Tuning a helical minibinder against a BlaI/MecI/CopY family regulator

A tyrosine projected from a helix at one edge of this site, offering a broad aromatic face to a binder. The target was a bacterial BlaI/MecI/CopY family transcriptional regulator, and the binder was a 92-residue helical miniprotein. Every structure and every effect on binding described here came from a prediction model's assessment of the interface, and none was measured.

Target sequence: MGNFMDISKAEQEVMEKLWDQEDSIKQAQLLALFEADGKEWKRQTLNTFLSRLEEKGLVERKNRMVKAVYTREEYNYRQMKAAIDHMYEGRLSKFMAAFVKKNTINESEAKEVIRILEDS

Starting binder: PSEFVLVVILLMALYALVARAGGFEELLEDIRRDLRELYRQDPDQFAEATLMISQELRRDDESIFRMLREMGQSEEDARDIIRRAREIEARQ

Predicted starting complex, target first:
């Protein structure tokens, strides 16, 4: 599975547009949305981005309809997990240790974090 | 609080947030595994984190036991964590 660093800025813009849709949309309709946003993309240009995203497993195309495979939230989780797996041997505790080392957390902030547990 | 204690607290808070959101069982199990490993690495500091949670939220031992069991500790380890936490509290 790819991470945030594996997709281009243009591919990210396509994913953002697909995540804004409630359901799959036609590729022609998707192109029209980008044209409305001021992009001067040709049909083939969008098709290239969609093919790359499809190869990466992030987009499905069926009967000229296009949709994101994952919700925005699922994608963000998978990208974070892949980064942790790559840099921290799959251990969330190691990632958090590095975060804590770089970002001072005082006692008041620690108590606020503890309060998250109050509703569980 | 030490970096270790903060990591334990952060992982427990993350667990609670993910559990409320629902649908992320693999992530919950990953967090449970990491919490078990942290307990193994330093049981006293794990218990210190647990004591801080107990004191801030004013939770009794039964409530803390249930939380620890939900977050992946065995019955034996959850009881050991609580015992250590009360020993730390008694020395304060």
């Amino acid at each position: 599975m790819g991470n945030f660093m594996d997709i281009s800025k243009a591919e990210q813009e396509v994913m953002e547009k697909l995540w804004d849709q409630e359901d799959s949309i036609k590729q022609a309709q998707l192109l029209a949305l980008f044209e409305a946003d001021g992009k001067e993309w040709k049909r083939q240009t969008l098709n290239t981005f969609l093919s790359r995203l499809e190869e990466k497993g992030l987009v499905e195309r069926k009967n000229r309809m296009v949709k994101a495979v994952y919700t925005r939230e699922e994608y963000n989780y998978r990208q974070m997990k892949a980064a942790i797996d790559h840099m921290y041997e799959g251990r969330l505790s190691k990632f958090m240790a590095a975060f804590v080392k770089k970002n001072t957390i005082n006692e008041s902030e620690a108590k606020e974090v503890i309060r998250i547990l109050e509703d569980s | 609080p030490s970096e270790f204690v903060l990591v334990v607290i952060l992982l427990m808070a993350l667990y609670a947030l993910v559990a409320r959101a629902g649908g992320f069982e693999e992530l919950l199990e990953d967090i449970r595994r990491d919490l078990r490993e942290l307990y193994r690495q330093d049981p006293d500091q794990f218990a210190e984190a647990t004591l801080m949670i107990s004191q801030e939220l004013r939770r009794d031992d039964e409530s803390i036991f249930r939380m620890l069991r939900e977050m992946g500790q065995s019955e034996e380890d959850a009881r050991d964590i609580i015992r250590r936490a009360r020993e730390i509290e008694a020395r304060q």

In the starting design, binder helix 1 lay along the target's Met96, Val100, Val113 and Ile116. Helix 2 reached the tyrosine, Tyr77, and the target's Leu92 and Ser93, while helix 3 covered its Ile114 and Leu117. All swaps were made in the binder, and each variant was built on and compared with the best design so far, called the template.

The first variant, Leu14→Phe with Leu27→Trp, was predicted to improve binding. Leu14 in helix 1 had touched only the target's Met96, whereas Phe also reached Met80 and Leu92. In helix 2, Trp27 kept leucine's contact with the target's Tyr77 and added Met80 and Lys81. The larger rings probably covered this mostly hydrophobic patch more fully, although their separate contributions were unknown. Both were carried into the new template.

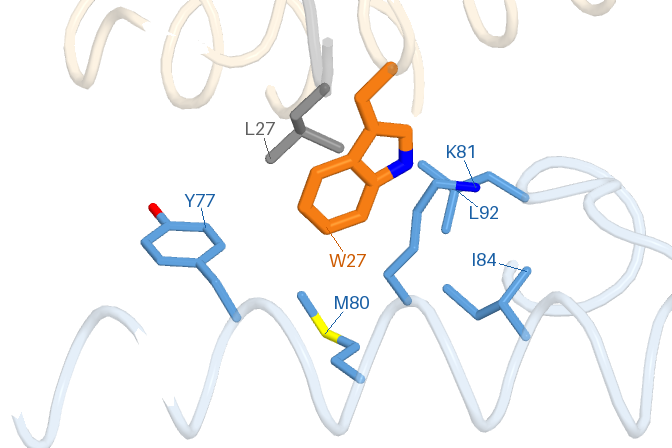
Leu27→Trp, with the old side chain in gray, the new one in orange, and target residues including Tyr77, Met80 and Lys81 in blue. These views use one predicted model apiece and draw its polar contacts as dashes; the text counts only contacts that most of the models share.

Met12→Phe, Phe14→Leu, Trp27→Phe and Ile82→Val together ranked worse. Leu14 gave up the target's Met80 and Leu92, and Phe27 traded the target's Lys81 for Leu92. Phe12 met the target's Leu117 just as methionine had, and position 82 stayed out of the interface. Reduced coverage around position 14 was a plausible cause.

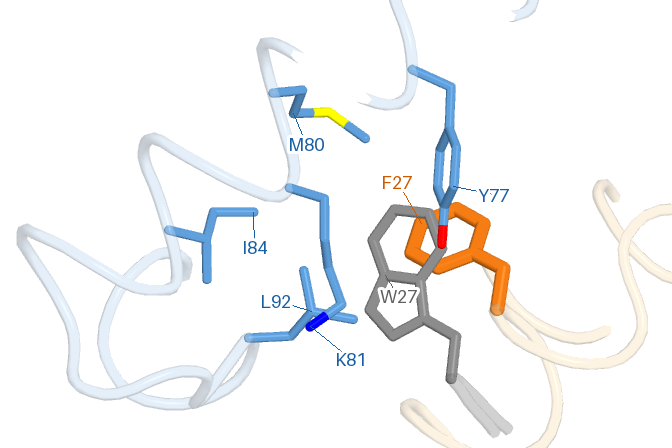
Trp27→Phe beside the target's Tyr77, Met80, Lys81 and Leu92.

Pairing Phe14→Trp with Ile31→Arg was predicted to be severely damaging. Both original residues had rested against the target's Leu92, so the variant put extra bulk and a charge into one greasy region. Either could have disrupted packing, but the model could not place the binder reliably enough to tell.

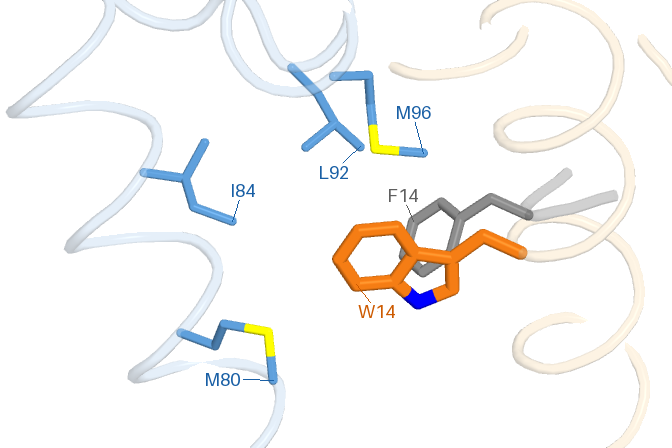
Phe14→Trp near the target's Met80, Ile84, Leu92 and Met96.

Phe14→Trp alongside Trp27→Leu was computed to be unfavorable. Trp14 touched the same target residues as Phe had (Met80, Leu92 and Met96), while Leu27 held only Tyr77. Tryptophan could therefore fit at position 14, but it apparently did not make up for the smaller side chain at 27.

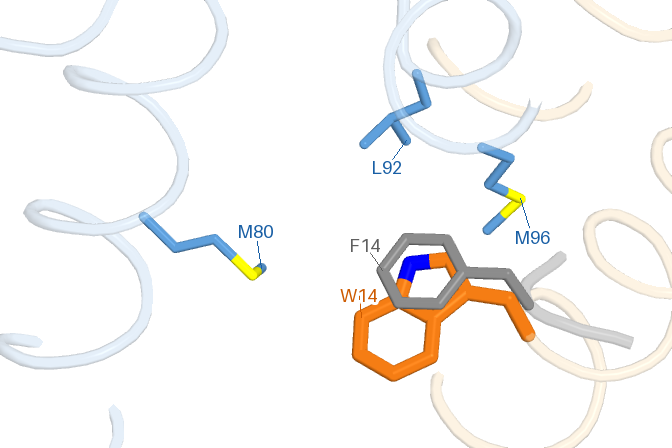
Phe14→Trp with the target's Met80, Leu92 and Met96.

The combination of Leu17→Ala, Phe24→Gly, Trp27→Leu and Gln41→Glu was predicted to impair binding. Gly24, in the loop before helix 2, lost the ring that had lain against the target's Tyr77, and Leu27 again let go of Met80 and Lys81. Ala17 only grazed the target's Ile116, as Glu41 did Arg91. Binder Glu37 gained a salt bridge to that arginine, which seemingly could not offset the lost packing.

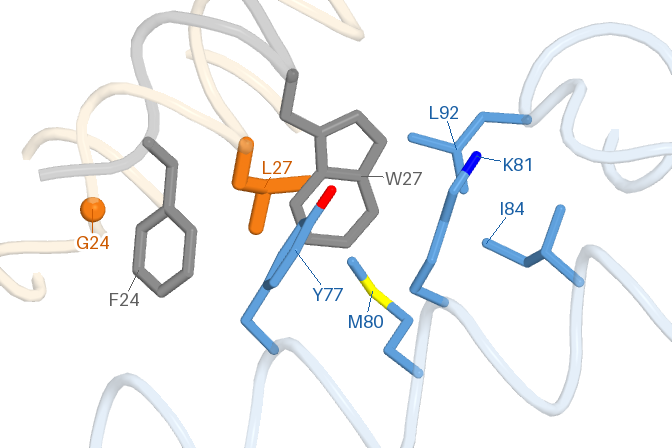
Trp27→Leu and Phe24→Gly around the target's Tyr77, Met80 and Lys81.

A variant carrying Pro1→Arg, Arg20→Lys, Ile53→Met and Glu56→Asp ranked far worse, and its binding geometry was uncertain. In the template, Pro1 touched the target's Glu107, Arg20 hydrogen-bonded to its Ile116 backbone, Ile53 lay against its Ile114 and Leu117, and Glu56 formed a salt bridge with its Arg115. Lys and Asp kept the charges but shortened the reach, which may have mattered.

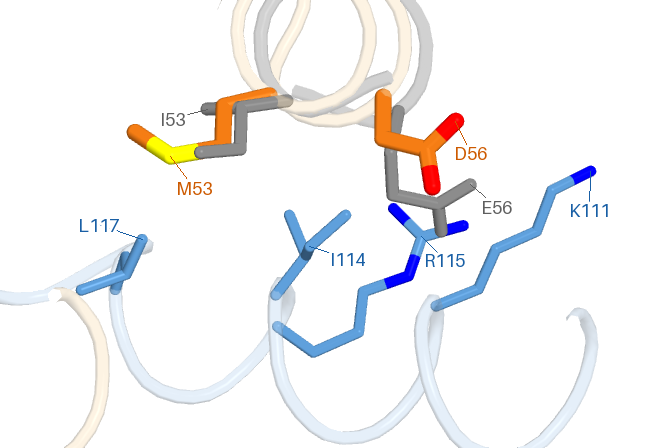
Glu56→Asp and Ile53→Met near the target's Lys111, Ile114, Arg115 and Leu117.

Leu10→Glu plus Glu56→Ser was computed to be highly unfavorable, and no dependable complex emerged. Leu10 had nestled against the target's Met96 and Val113, where a carboxylate would likely be costly to bury. Serine also removed the charge that had paired position 56 with the target's Arg115.

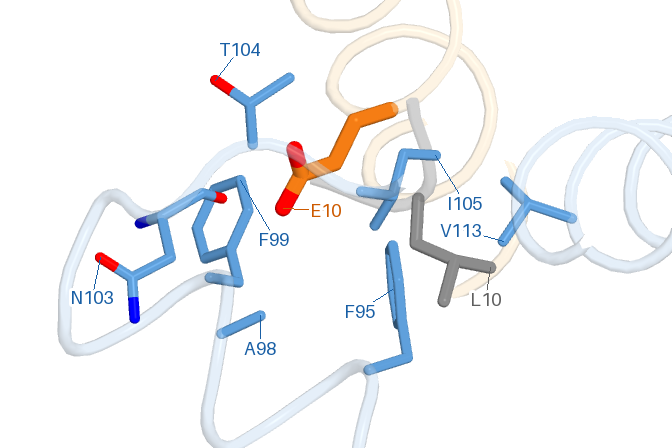
Leu10→Glu with target residues including Phe95, Phe99, Ile105 and Val113.

With Leu11→Ala and Leu38→Trp, the design ranked worse. Leu11 had contacted the target's Leu92 and Ser93, whereas alanine merely brushed Met96. Trp38 pressed on the target's Ser93, and nearby binder Asp34 lost its hydrogen bond to the Leu92 backbone. The bulky ring may have disturbed that polar contact, though neither swap was tested alone.

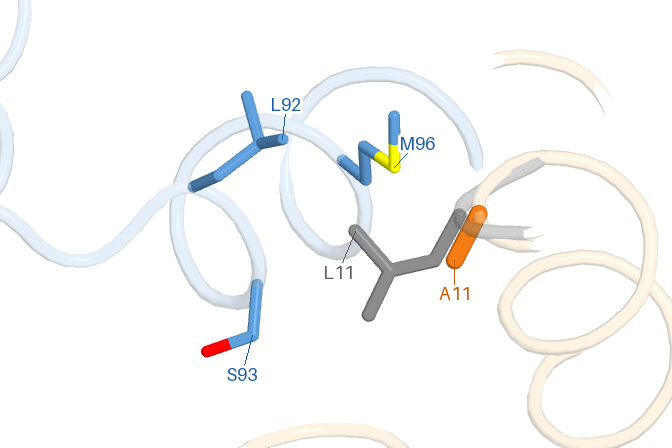
Leu11→Ala opposite the target's Leu92, Ser93 and Met96.

Ala13→Arg with Ile53→Val was predicted to be damaging. Arg13 left alanine's partner, the target's Ile116, for Val113 and Ile114, adding a hydrogen bond to the Ile114 backbone and a salt bridge to Glu118. Meanwhile Val53 and binder Met12 lost the target's Leu117, and binder Leu17 shifted onto it from Ile116. The new polar contacts seemed to come at the expense of the original hydrophobic fit.

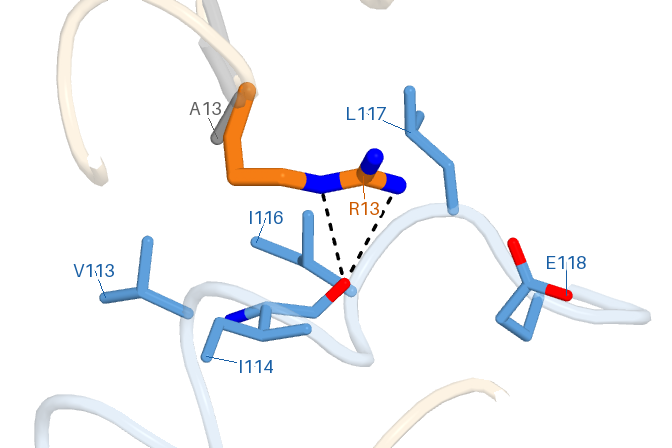
Ala13→Arg along the target's Val113, Ile114, Ile116, Leu117 and Glu118.

Pro1→Gln, Glu3→Arg, Arg20→Lys and Ile53→Asp were together predicted to impair binding sharply. The swaps altered residues that had touched the target's Glu107, Val100 and Ile116, and put an acid where Ile53 had met its Ile114 and Leu117. That acid was the most obvious chemical mismatch, but without a trustworthy pose it remained only a suspect.

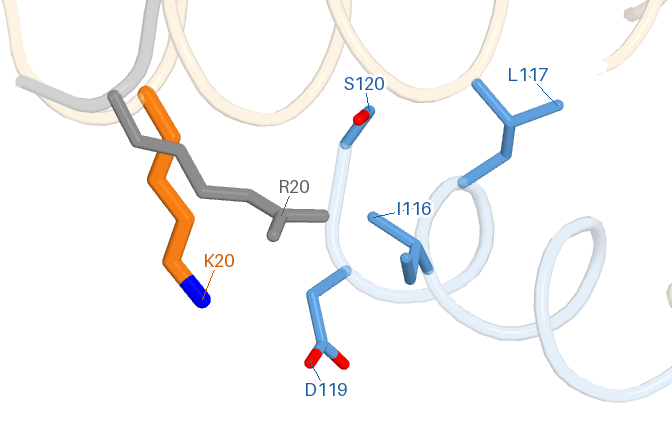
Arg20→Lys, overlaid on the earlier design's pose, near the target's Ile116, Leu117, Asp119 and Ser120.

Val7→Asp combined with Ala21→Tyr ranked much worse, leaving the binder's placement unresolved. Val7 had sat against the target's Ser93, Met96 and Ala97, a largely nonpolar spot unlikely to welcome a charge. Ala21 had only skimmed the target's Tyr77, and a full ring there may have lacked room.

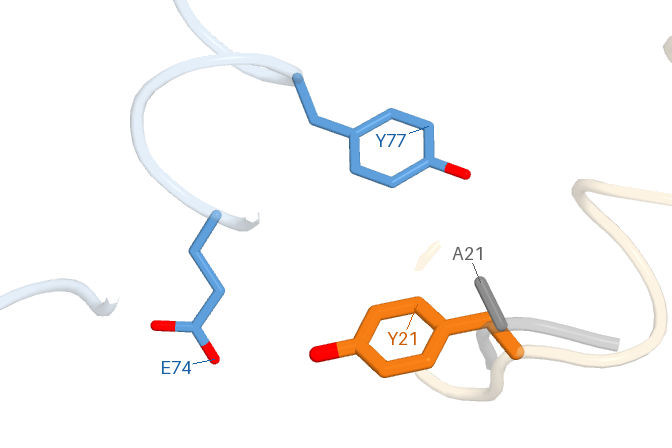
Ala21→Tyr, overlaid on the earlier design's pose, beside the target's Glu74 and Tyr77.

The set Glu3→Ser, Ala13→Gly, Phe14→Trp and Leu38→Glu was computed to be very unfavorable. The original helix 1 residues had contacted the target's Val100, Ile116 and the Met80 patch, respectively, while Leu38 lay just within reach of Ser93. Glycine tends to weaken a helix and could have loosened this central one, but the model gave no credible arrangement to confirm it.

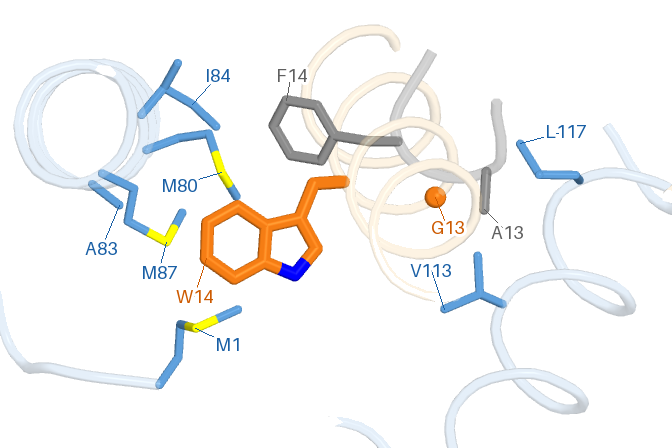
Phe14→Trp and Ala13→Gly with target residues including Met80, Ile84, Val113 and Leu117.

Glu3→Gln, Ile9→Trp, Glu56→Gln and Arg59→Tyr as a group were predicted to be strongly damaging, with no reliable docking. Ile9 had fitted against the target's Val113 and Ile114, where tryptophan may have been too large. Gln56 could not retain a salt bridge to the target's Arg115. The other swaps changed residues that had touched its Val100 and hydrogen-bonded to its Leu117 backbone.

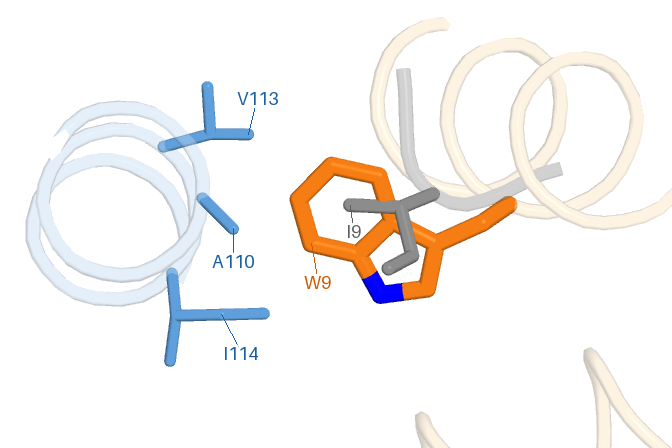
Ile9→Trp next to the target's Ala110, Val113 and Ile114.

Leu10→Asp with Ile53→Phe also ranked far worse and yielded no convincing complex. This again put an acid where leucine had met the target's Met96 and Val113, consistent with a need for a hydrophobic residue at position 10. Phe53 may also have crowded the target's Ile114 and Leu117.

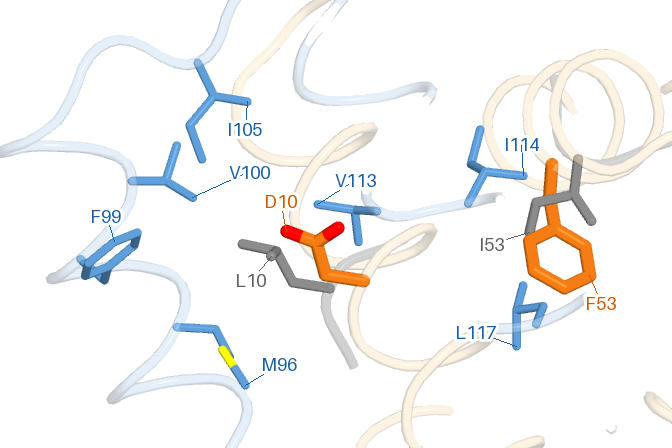
Leu10→Asp and Ile53→Phe, overlaid on the earlier design's pose, with target residues including Met96, Val113, Ile114 and Leu117.

Phe14→Leu, Trp27→Met, Asp34→Glu and Gln73→Leu were jointly predicted to impair binding. Leu14 kept only the target's Met96, and Met27 only its Tyr77. Glu34 preserved the salt bridge to the target's Arg91 and still hydrogen-bonded to Ser93, but lost the bond to the Leu92 backbone. Binder position 73 made no lasting contact either way. Removing both rings probably contributed.

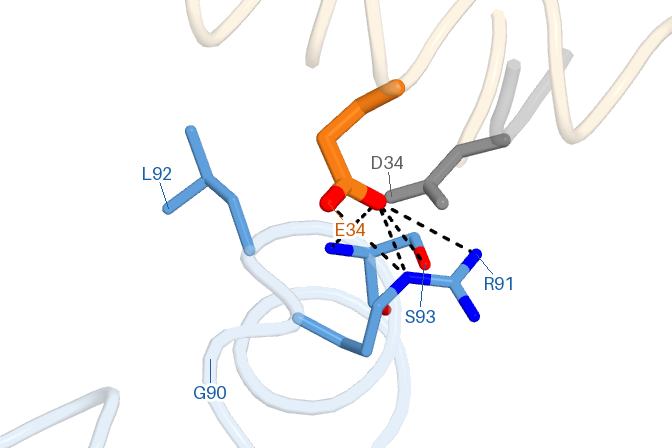
Asp34→Glu at the target's Gly90, Arg91, Leu92 and Ser93.

Leu17→Met and Asp34→Leu together were computed to be severely unfavorable. Asp34 had paired with the target's Arg91 and accepted hydrogen bonds from the Leu92 and Ser93 backbone, none of which a leucine side chain can do. That looked more disruptive than putting another hydrophobic residue against the target's Ile116, although the pose was too uncertain to check.

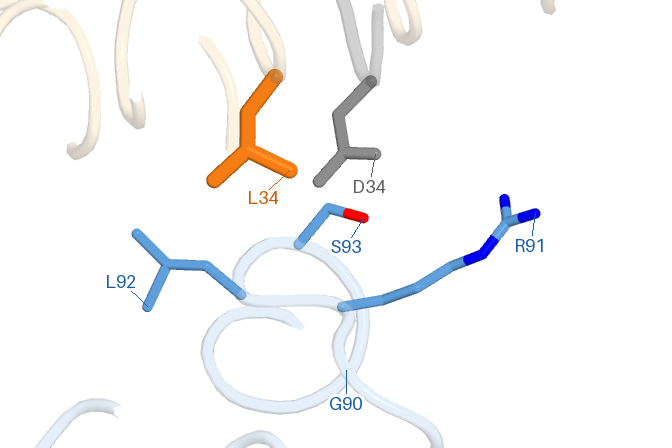
Asp34→Leu facing the target's Gly90, Arg91, Leu92 and Ser93.

Ile9→Leu with Leu17→Ala was predicted to be tolerated, ranking about level with the template, which was kept. Leu9 held the target's Ile114 but not Val113, and Ala17 lost Ile116, while binder Ala16 picked up the target's Leu117. This suggested that leucine at 17 was dispensable and had not been the main issue in the earlier Ala17 variant.

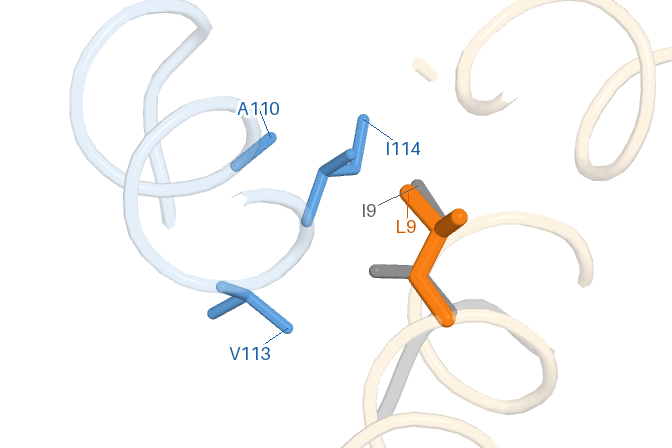
Ile9→Leu by the target's Ala110, Val113 and Ile114.

Phe14→Leu plus Asp34→Glu ranked worse. Leu14 lost the target's Met80 and Leu92 and scarcely reached Met96. Glu34 again kept the target's Arg91 and Ser93 while missing the Leu92 backbone. Trp27 was still present, so it evidently could not compensate for this pair of swaps.

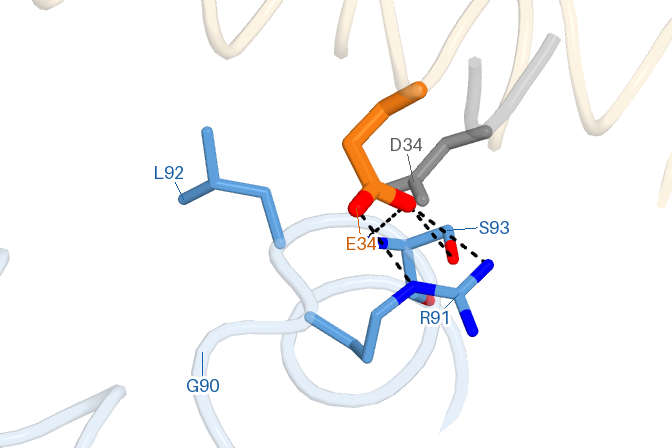
Asp34→Glu alongside the target's Gly90, Arg91, Leu92 and Ser93.

Leu11→Ala, Asp30→Glu, Glu37→Arg and Met71→Phe together were predicted to be strongly advantageous. Ala11 made only glancing contact with the target's Leu92 and Met96. In helix 2, Glu30 kept the salt bridge to the target's Lys81 but approached its like-charged Asp85, and Arg37 lay against the equally positive Arg91. Phe71 in helix 4, like methionine before it, hardly reached the target's Leu117.

These contacts did not explain so large a gain. Elsewhere, binder Phe14 and Val18 gained the target's Tyr77 and binder Phe24 gained Arg78, although Trp27 lost Met80, hinting that the binder had settled differently. Ala11 had also appeared in a lower-ranked variant, so its effect may have depended on its neighbors. All four swaps were carried forward.

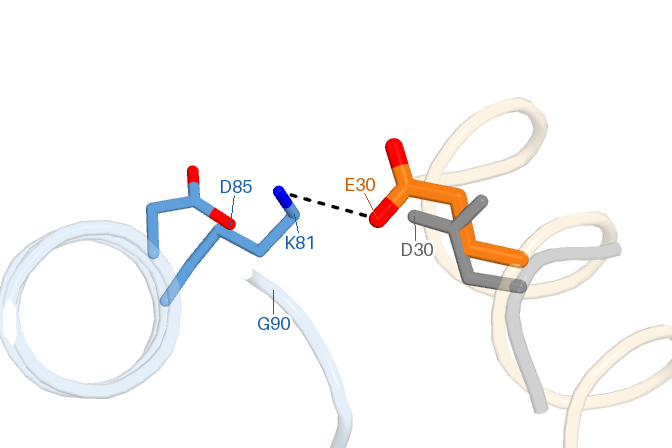
Asp30→Glu near the target's Lys81, Asp85 and Gly90.

That variant was the best overall, with a confidently modelled interface and a predicted ranking far above the start. It differed from the starting binder by Ala11, Phe14, Trp27, Glu30, Arg37 and Phe71.

Final binder: PSEFVLVVILAMAFYALVARAGGFEEWLEEIRRDLRRLYRQDPDQFAEATLMISQELRRDDESIFRMLREFGQSEEDARDIIRRAREIEARQ

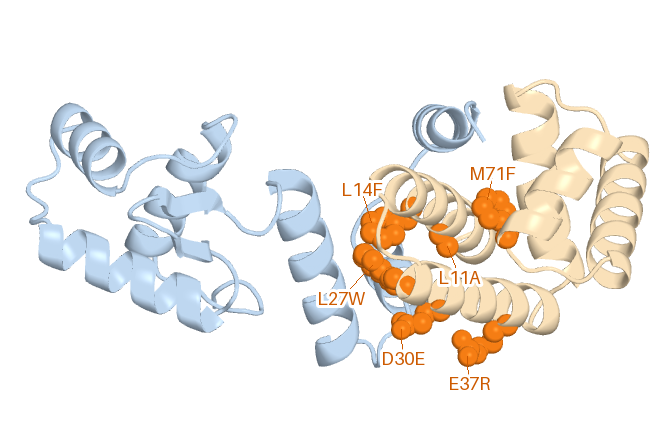
The whole final complex, with the target in pale blue, the binder in pale orange, and side chains that differ from the start as orange spheres.

Since every variant combined swaps, the lessons for single positions were inferences. The predictions favored aromatic coverage of the target's Tyr77, Met80, Leu92 and Met96, with binder Phe14 and Trp27 supported by Phe24 and Ile31. Along the target's Met96 and Val113 to Leu117, they favored aliphatic residues at binder positions 7, 9, 10 and 53, with a small alanine at 13. Positions 11 and 17 could each accept alanine in some combinations.

The favored polar residues were a short Asp34 for the target's Arg91 and the Leu92 and Ser93 backbone, Glu56 for its Arg115, an acid at 30 for its Lys81, and Arg20 for its Ile116 backbone. The predictions argued against charges at binder positions 7, 10, 13, 31 and 53, smaller side chains at 14 and 27, and loss of the carboxylate at 34 or 56. Added salt bridges did not rescue the variants that gave up hydrophobic packing.